Mutating a nanobody against a Flavobacterium zinc ribbon protein

The target is a putative zinc ribbon domain-containing protein from Flavobacterium: MENKILCQSCGMPLDTEAVKGTEKNGLKNNEYCKYCYENGAFKDSNMNLDEMRNNVKNQMKKLELHENAIQKAVNILPMLKRWKS

The starting binder is a nanobody: EVQLVESGGGVVQPGGSLRLSCAASGFSFYVARDYWYRQAAGIERELIAAITGAGRTNYVDSVKGRFTISRDNSENTMYLQMNSLRAEDTGLYYCARLSVAIIPVVGKVIGELSWGQGTLVTVSS

Co-folded model of the target and the binder:
Amino acid sequence: MENKILCQSCGMPLDTEAVKGTEKNGLKNNEYCKYCYENGAFKDSNMNLDEMRNNVKNQMKKLELHENAIQKAVNILPMLKRWKS
Amino acid sequence: EVQLVESGGGVVQPGGSLRLSCAASGFSFYVARDYWYRQAAGIERELIAAITGAGRTNYVDSVKGRFTISRDNSENTMYLQMNSLRAEDTGLYYCARLSVAIIPVVGKVIGELSWGQGTLVTVSS
Repeated sequence: MENKILCQSCGMPLDTEAVKGTEKNGLKNNEYCKYCYENGAFKDSNMNLDEMRNNVKNQMKKLELHENAIQKAVNILPMLKRWKS
Repeated sequence: EVQLVESGGGVVQPGGSLRLSCAASGFSFYVARDYWYRQAAGIERELIAAITGAGRTNYVDSVKGRFTISRDNSENTMYLQMNSLRAEDTGLYYCARLSVAIIPVVGKVIGELSWGQGTLVTVSS
């Protein structure tokens, strides 16, 4: 995936307004997708980075995605805004 | 959006070979599956070959051993090598790509299926 704006929580591409999350005032959020972030809050507030990494990895393995894609997706997560210290 | 463009179709004699190409461009999620379909006149479009993102291939019995689906390392081009062609292989050949986004919080997968325009293969004397 080249030059994509990514959800800073789960890494999915934010390529349309429809996939963007929302703030409390209903405005679209340009950093997080609607599956992670709605009404100004993370929907999965108790999930930690290790759980997110495992979920990504397991889902991609189940779909038989390329191993390079799996490794890339898992390795980008610590670099995303939500998970940085 | 993924755009797919087939090439390599043409006229060939029975027993001959053709190699079809499918060039992919544009934005995409992760590549989950690539496919080749064919459609003969008066018949519904038929899936004939599939390849997973990890490279596992499947074929329908009518082409098994004669056709080979493959994809280059960049995932920008997929191929169908067609050997030992028969008259009944005549038809319009389409590539398709299933791209997926993973939503780990809710355990959902969003899929998008993209199609090429088709390339004509004619097997005749």

The target site combines a largely hydrophobic helical surface, including Met52, Val56, Met60 and Leu63, with loops bearing Met12, Pro13, Tyr35 and the acidic Asp15, Asp44 and Glu64. Numbering runs sequentially along each chain, without an antibody scheme. All structures and binding outcomes here are computed predictions, not measurements.

What happens with p.Phe29Tyr in the binder's CDR1 loop and p.Arg56Lys in CDR2? Phe29 rests on target Pro13, and Arg56 forms a salt bridge with target Glu64. Predicted affinity holds about level, so the starting design remains the running best. Tyr29 adds a hydrogen bond to target Asp15, while Lys56 cedes the salt bridge to binder Arg33. A gain and a loss may cancel.

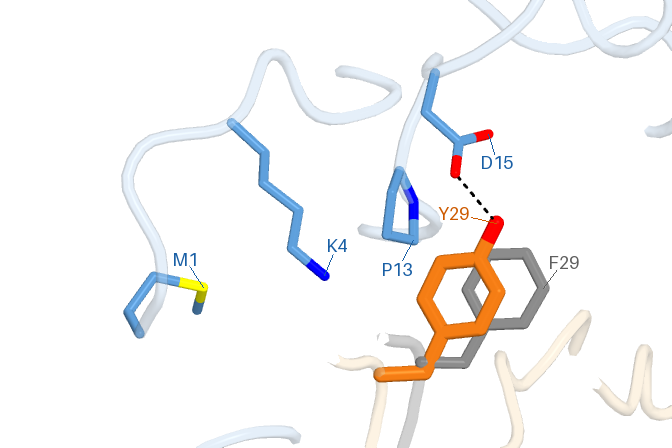
Here p.Phe29Tyr appears near target Pro13 and Asp15, with the old side chain gray, the new one orange and target residues blue. The close-ups each come from a single predicted structure, whose polar contacts are dashed; some don't hold up in repeat predictions, and the text doesn't count them.

How does p.Arg56Lys fare alongside p.Phe29Ile and p.Val31Tyr? Arg56 and Phe29 meet target Glu64 and Pro13, while Val31 grazes target Leu65. This candidate scores below the running best. It has no reliable modelled placement, so contacts cannot explain why.

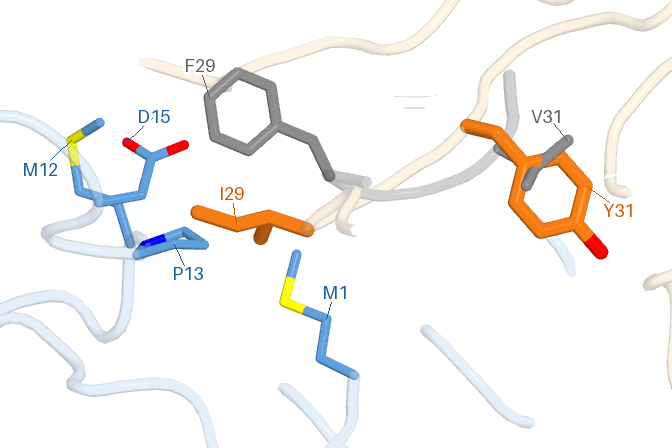
Mutations p.Phe29Ile and p.Val31Tyr are overlaid on the earlier pose, near target Met12, Pro13 and Asp15.

What does p.Gly53Ser do alone? Gly53 in CDR2 shares a backbone-to-backbone hydrogen bond with target Glu64. Predicted affinity falls. The binding geometry is uncertain, but the loop may need glycine's small size or conformational freedom to make that bond.

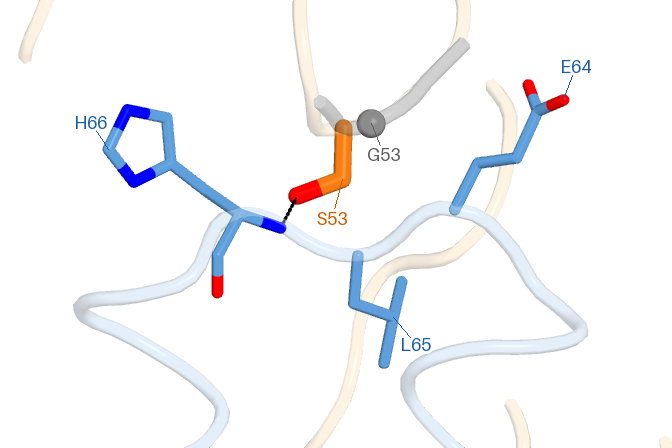
Mutation p.Gly53Ser is shown with target Glu64, Leu65 and His66.

What if p.Phe29Tyr accompanies p.Ile103Asn in CDR3? Phe29 contacts target Pro13, and Ile103 lies against target Met12 and Tyr35. Predicted affinity rises, and both mutations are carried forward. Tyr29 hydrogen-bonds to target Asp15, while Asn103 retains only the Tyr35 contact. The added hydroxyl and a short polar residue at 103 may each help, but neither is isolated here.

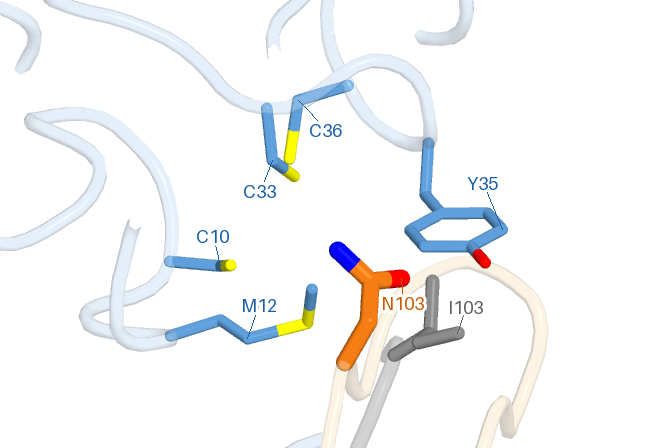
Mutation p.Ile103Asn is shown with target Met12, Cys33 and Tyr35.

What follows from p.Tyr29Phe with p.Gly53Ser? Tyr29 hydrogen-bonds to target Asp15, and Gly53 to the backbone of target Glu64. The candidate is a far poorer predicted binder. No dependable pose emerges, though removing the hydroxyl plausibly compounds the cost of serine.

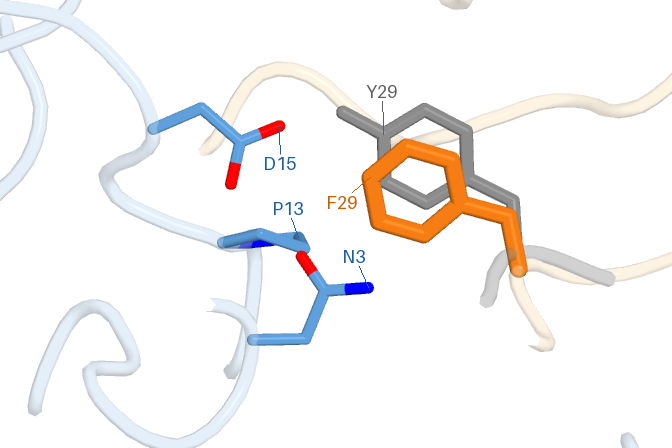
Mutation p.Tyr29Phe is overlaid on the earlier pose, near target Pro13 and Asp15.

How do p.Ala32Arg, p.Ala101Lys and p.Val105His act together? Ala32 skims target Leu63 and Leu65, Ala101 skims target Pro13, and Val105 contacts target Asp44 and Met52. Predicted binding is essentially unchanged, and the running best stays. Arg32 meets target Leu63, Lys101 forms a salt bridge with target Asp15, and His105 hydrogen-bonds to target Asp44. Losses elsewhere, including binder Arg33's hydrogen bond to target Leu63, may offset these gains.

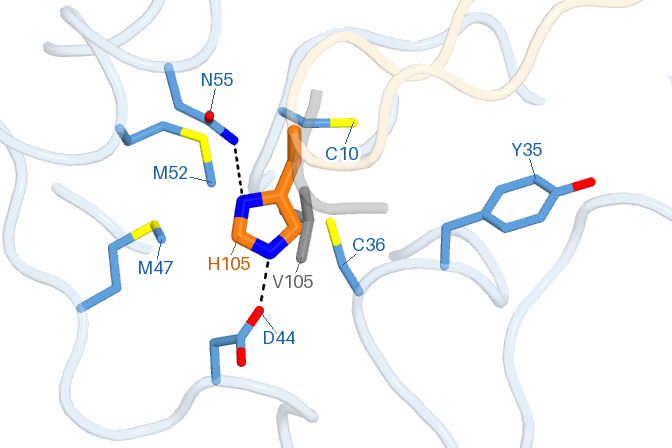
Mutation p.Val105His is shown with target Asp44, Met47, Met52 and Asn55.

And if p.Ala101Lys and p.Val105His come with p.Lys108Glu instead? Ala101 and Val105 start as before, and Lys108 leans on target Tyr35. This candidate scores above the running best and replaces it. Lys101 and His105 again engage target Asp15 and Asp44, and His105 also reaches target Tyr35, Cys36 and Met47. Pairing with the two acids probably helps. Glu108 hardly meets the target, so any contribution from it may come through the shape of CDR3.

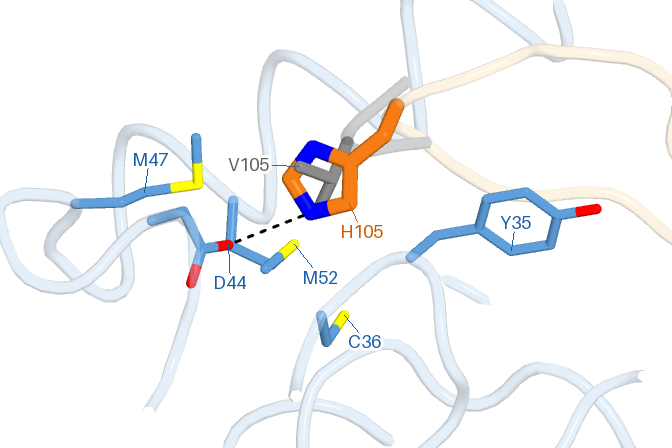
Mutation p.Val105His is shown with target Tyr35, Cys36, Asp44 and Met47.

What comes of the reversions p.Tyr29Phe and p.His105Val? Tyr29 and His105 hydrogen-bond to target Asp15 and Asp44, respectively. Predicted affinity falls steeply. Phe29 settles on target Pro13 and Val105 on target Met52. Neither side chain can donate a hydrogen bond to a carboxylate, which likely explains the drop, although their shares cannot be separated.

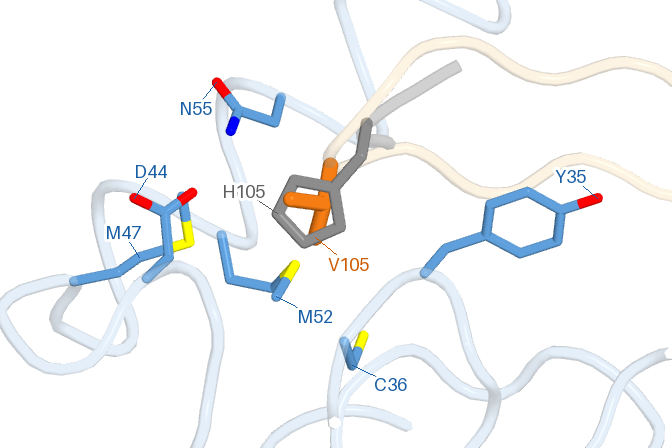
Mutation p.His105Val is shown with target Asp44, Met47 and Met52.

What about p.Tyr30Trp, p.Gly53Thr and p.Pro104Thr? Tyr30 lies on target Met60, Leu65 and Ala69, Gly53 bonds to target Glu64, and Pro104 nestles among target Cys10, Met52, Asn55 and Val56. The candidate scores far below the running best. It cannot be placed with confidence. Losing glycine is a suspect, given the serine result, but the other mutations may contribute.

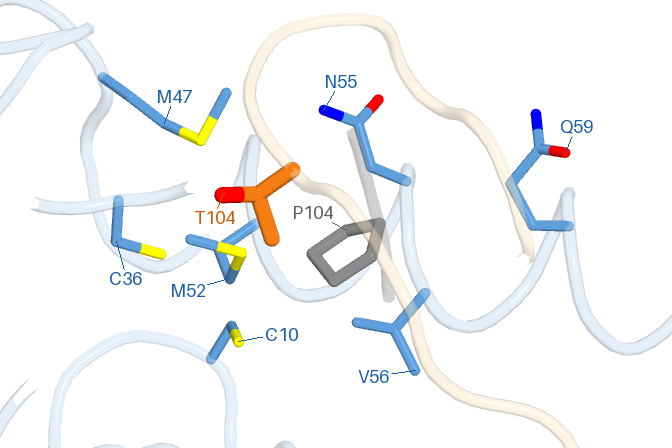
Mutation p.Pro104Thr is shown with target Cys10, Met52, Asn55 and Val56.

Where do p.Val31Met, p.Thr52Lys and p.Pro104Tyr lead? Val31 brushes target Leu65, Thr52 contacts target Glu64, and Pro104 sits against the target's helical surface. Together the mutations are predicted to weaken binding greatly. Met31 stays peripheral and Lys52 gains a salt bridge to target Glu64, but Tyr104 trades target Met52 and Asn55 for Gly11 and Met60. Binder Lys101 also loses packing, suggesting that the bulky ring displaces CDR3.

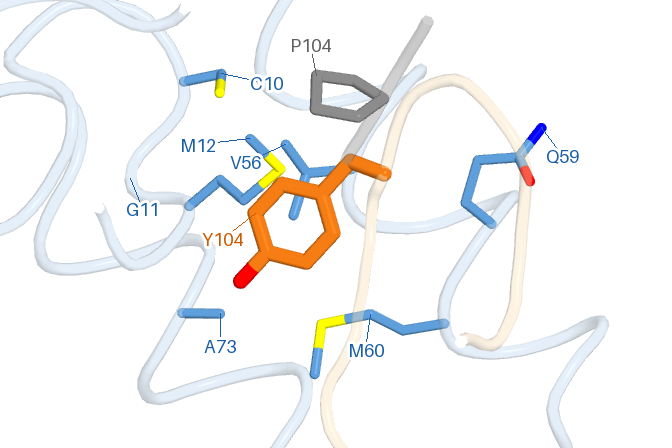
Mutation p.Pro104Tyr is shown with target Cys10, Gly11, Val56 and Met60.

How does CDR3 respond to p.Val106Gln, p.Gly107Thr and p.Glu108Leu? Val106 rests on target Tyr35, Gly107 grazes target Gln59 and Leu63, and Glu108 grazes that same leucine. The candidate is predicted to bind more weakly. None of the new residues makes much contact, and binder Val109 leaves target Met12 and Tyr35. Looser packing over this patch may be responsible.

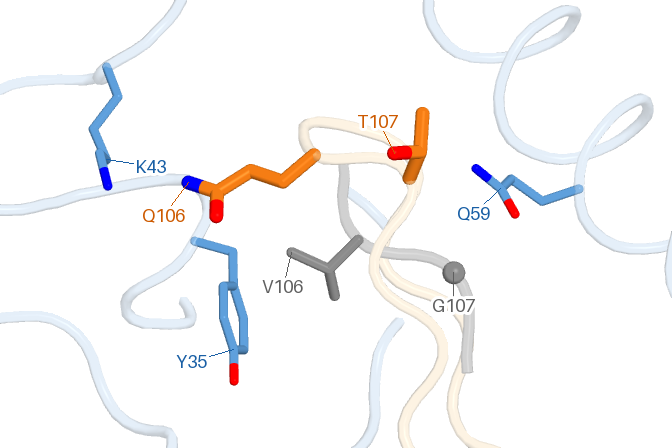
Mutations p.Val106Gln and p.Gly107Thr are shown with target Tyr35, Lys43 and Gln59.

What does p.Ala32Arg do by itself? Ala32 in CDR1 only just reaches target Leu65. The candidate is predicted to bind far more tightly and becomes the running best. Arg32 merely brushes target Leu63, Glu64 and Leu65, so its own contacts do not explain the gain. Elsewhere, binder Lys101 gains a hydrogen bond to the backbone of target Pro13, binder Ile102 meets target Leu63, and framework Glu75 meets target His66. In this setting, arginine may adjust how the nanobody sits, or complement the nearby negative charge.

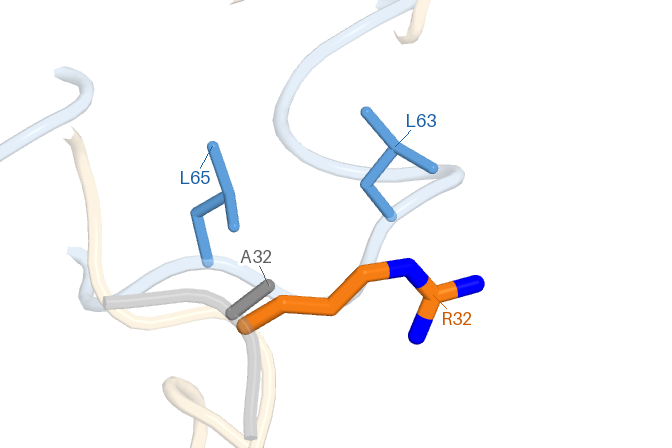
Mutation p.Ala32Arg is shown with target Leu63 and Leu65.

What is the effect of p.Ile102Leu with p.Val109Tyr? Ile102 presses on target Leu63 and Leu65, while Val109 now only skims target Met12 and Tyr35. Predicted affinity falls sharply. Leu102 shifts to target Met60, and Tyr109 takes up target Leu63. Binder Lys101 loses its bond to the target backbone and Pro104 loses some packing, so the altered shapes may unsettle the whole loop.

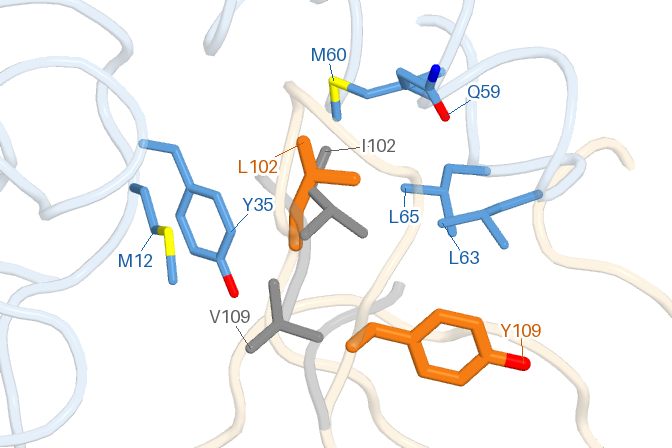
Mutations p.Ile102Leu and p.Val109Tyr are shown with target Met60, Leu63 and Leu65.

How does p.Tyr29Phe combine with p.Asn103Leu? Tyr29 bonds to target Asp15, and Asn103 contacts target Met12 and Tyr35. The result is a much poorer predicted binder. Leu103 keeps the same partners, but Phe29 gives up target Asp15 for Pro13, and binder Lys101 loses its hydrogen bond to that proline. Either mutation could be responsible.

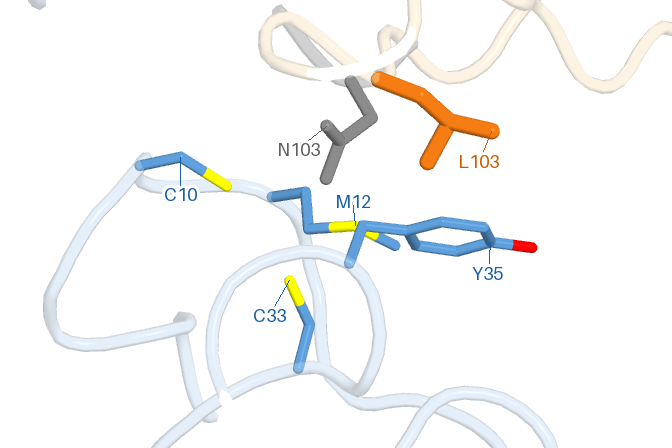
Mutation p.Asn103Leu is shown with target Met12 and Tyr35.

What do p.Tyr29Glu, p.Gly53Ile and p.Lys101Glu do? Tyr29 and Lys101 both engage target Asp15, and Gly53 bonds to target Glu64. Predicted affinity falls a long way. No trustworthy pose results, but the glutamates would be expected to repel target Asp15, and isoleucine may strain CDR2.

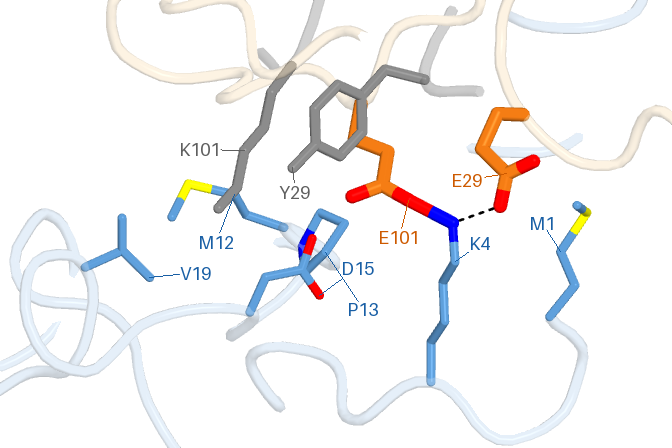
Mutations p.Lys101Glu and p.Tyr29Glu are shown with target Met12, Pro13 and Asp15.

What happens when p.Asn103Gln lengthens the side chain by one carbon? Asn103 lies against target Met12 and Tyr35. This candidate scores far below the running best. Gln103 touches both residues, yet binder Lys101 again loses its bond to target Pro13. Since the amide is retained, length appears to matter, perhaps for positioning the loop.

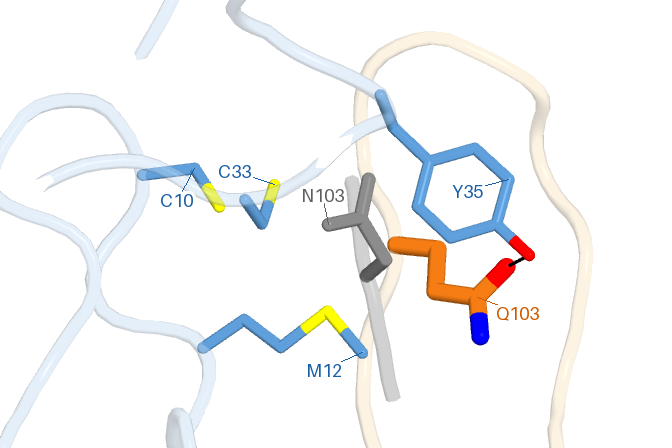
Mutation p.Asn103Gln is shown with target Met12 and Tyr35.

What if p.Asn103Ala shortens the side chain that lies on target Met12 and Tyr35? This is predicted to weaken binding greatly. Ala103 keeps only target Tyr35, and binder Lys101 and His105 lose their hydrogen bonds to target Pro13 and Asp44. Asparagine's size and polarity may together hold its neighbours in place.

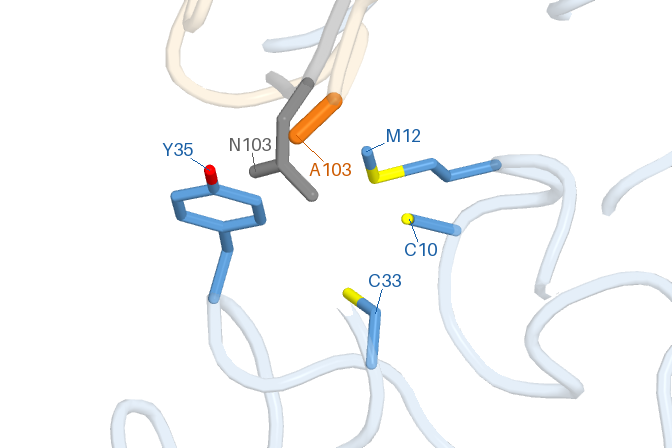
Mutation p.Asn103Ala is shown with target Met12 and Tyr35.

The best design overall, a far better predicted binder than the start, carries p.Phe29Tyr, p.Ala32Arg, p.Ala101Lys, p.Ile103Asn, p.Val105His and p.Lys108Glu: EVQLVESGGGVVQPGGSLRLSCAASGFSYYVRRDYWYRQAAGIERELIAAITGAGRTNYVDSVKGRFTISRDNSENTMYLQMNSLRAEDTGLYYCARLSVKINPHVGEVIGELSWGQGTLVTVSS

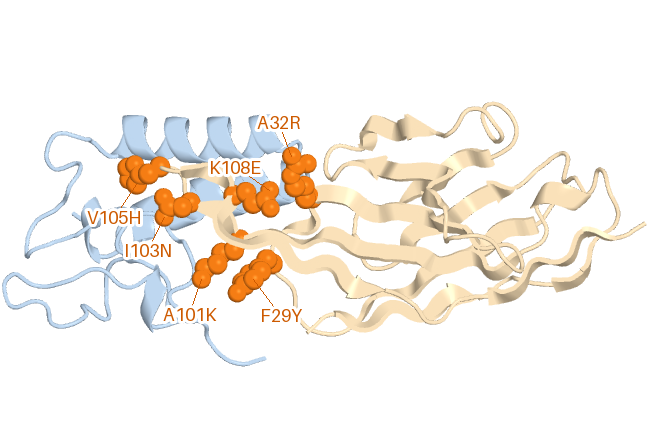
The final complex has the target pale blue, the binder pale orange and side chains that differ from the start as orange spheres.

The predictions favor a binder that gives the target's acids polar partners: Tyr29 and Lys101 for target Asp15, His105 for target Asp44, and Thr52, Arg56 and the CDR2 backbone for target Glu64. Between these, they favor close packing by binder Tyr30, Ile102 and Pro104 on the hydrophobic surface, and by Val106 on target Tyr35. They also prefer the short amide of asparagine at binder position 103 and, in this final setting, arginine at 32, although direct contacts explain neither well.

The predictions argue against replacing binder Gly53 or resizing Asn103. With less certainty, because those mutations come in groups, they also disfavor acids facing target Asp15, a bulky ring at binder position 104, and reshaping the CDR3 side chains at 102, 106 and 109.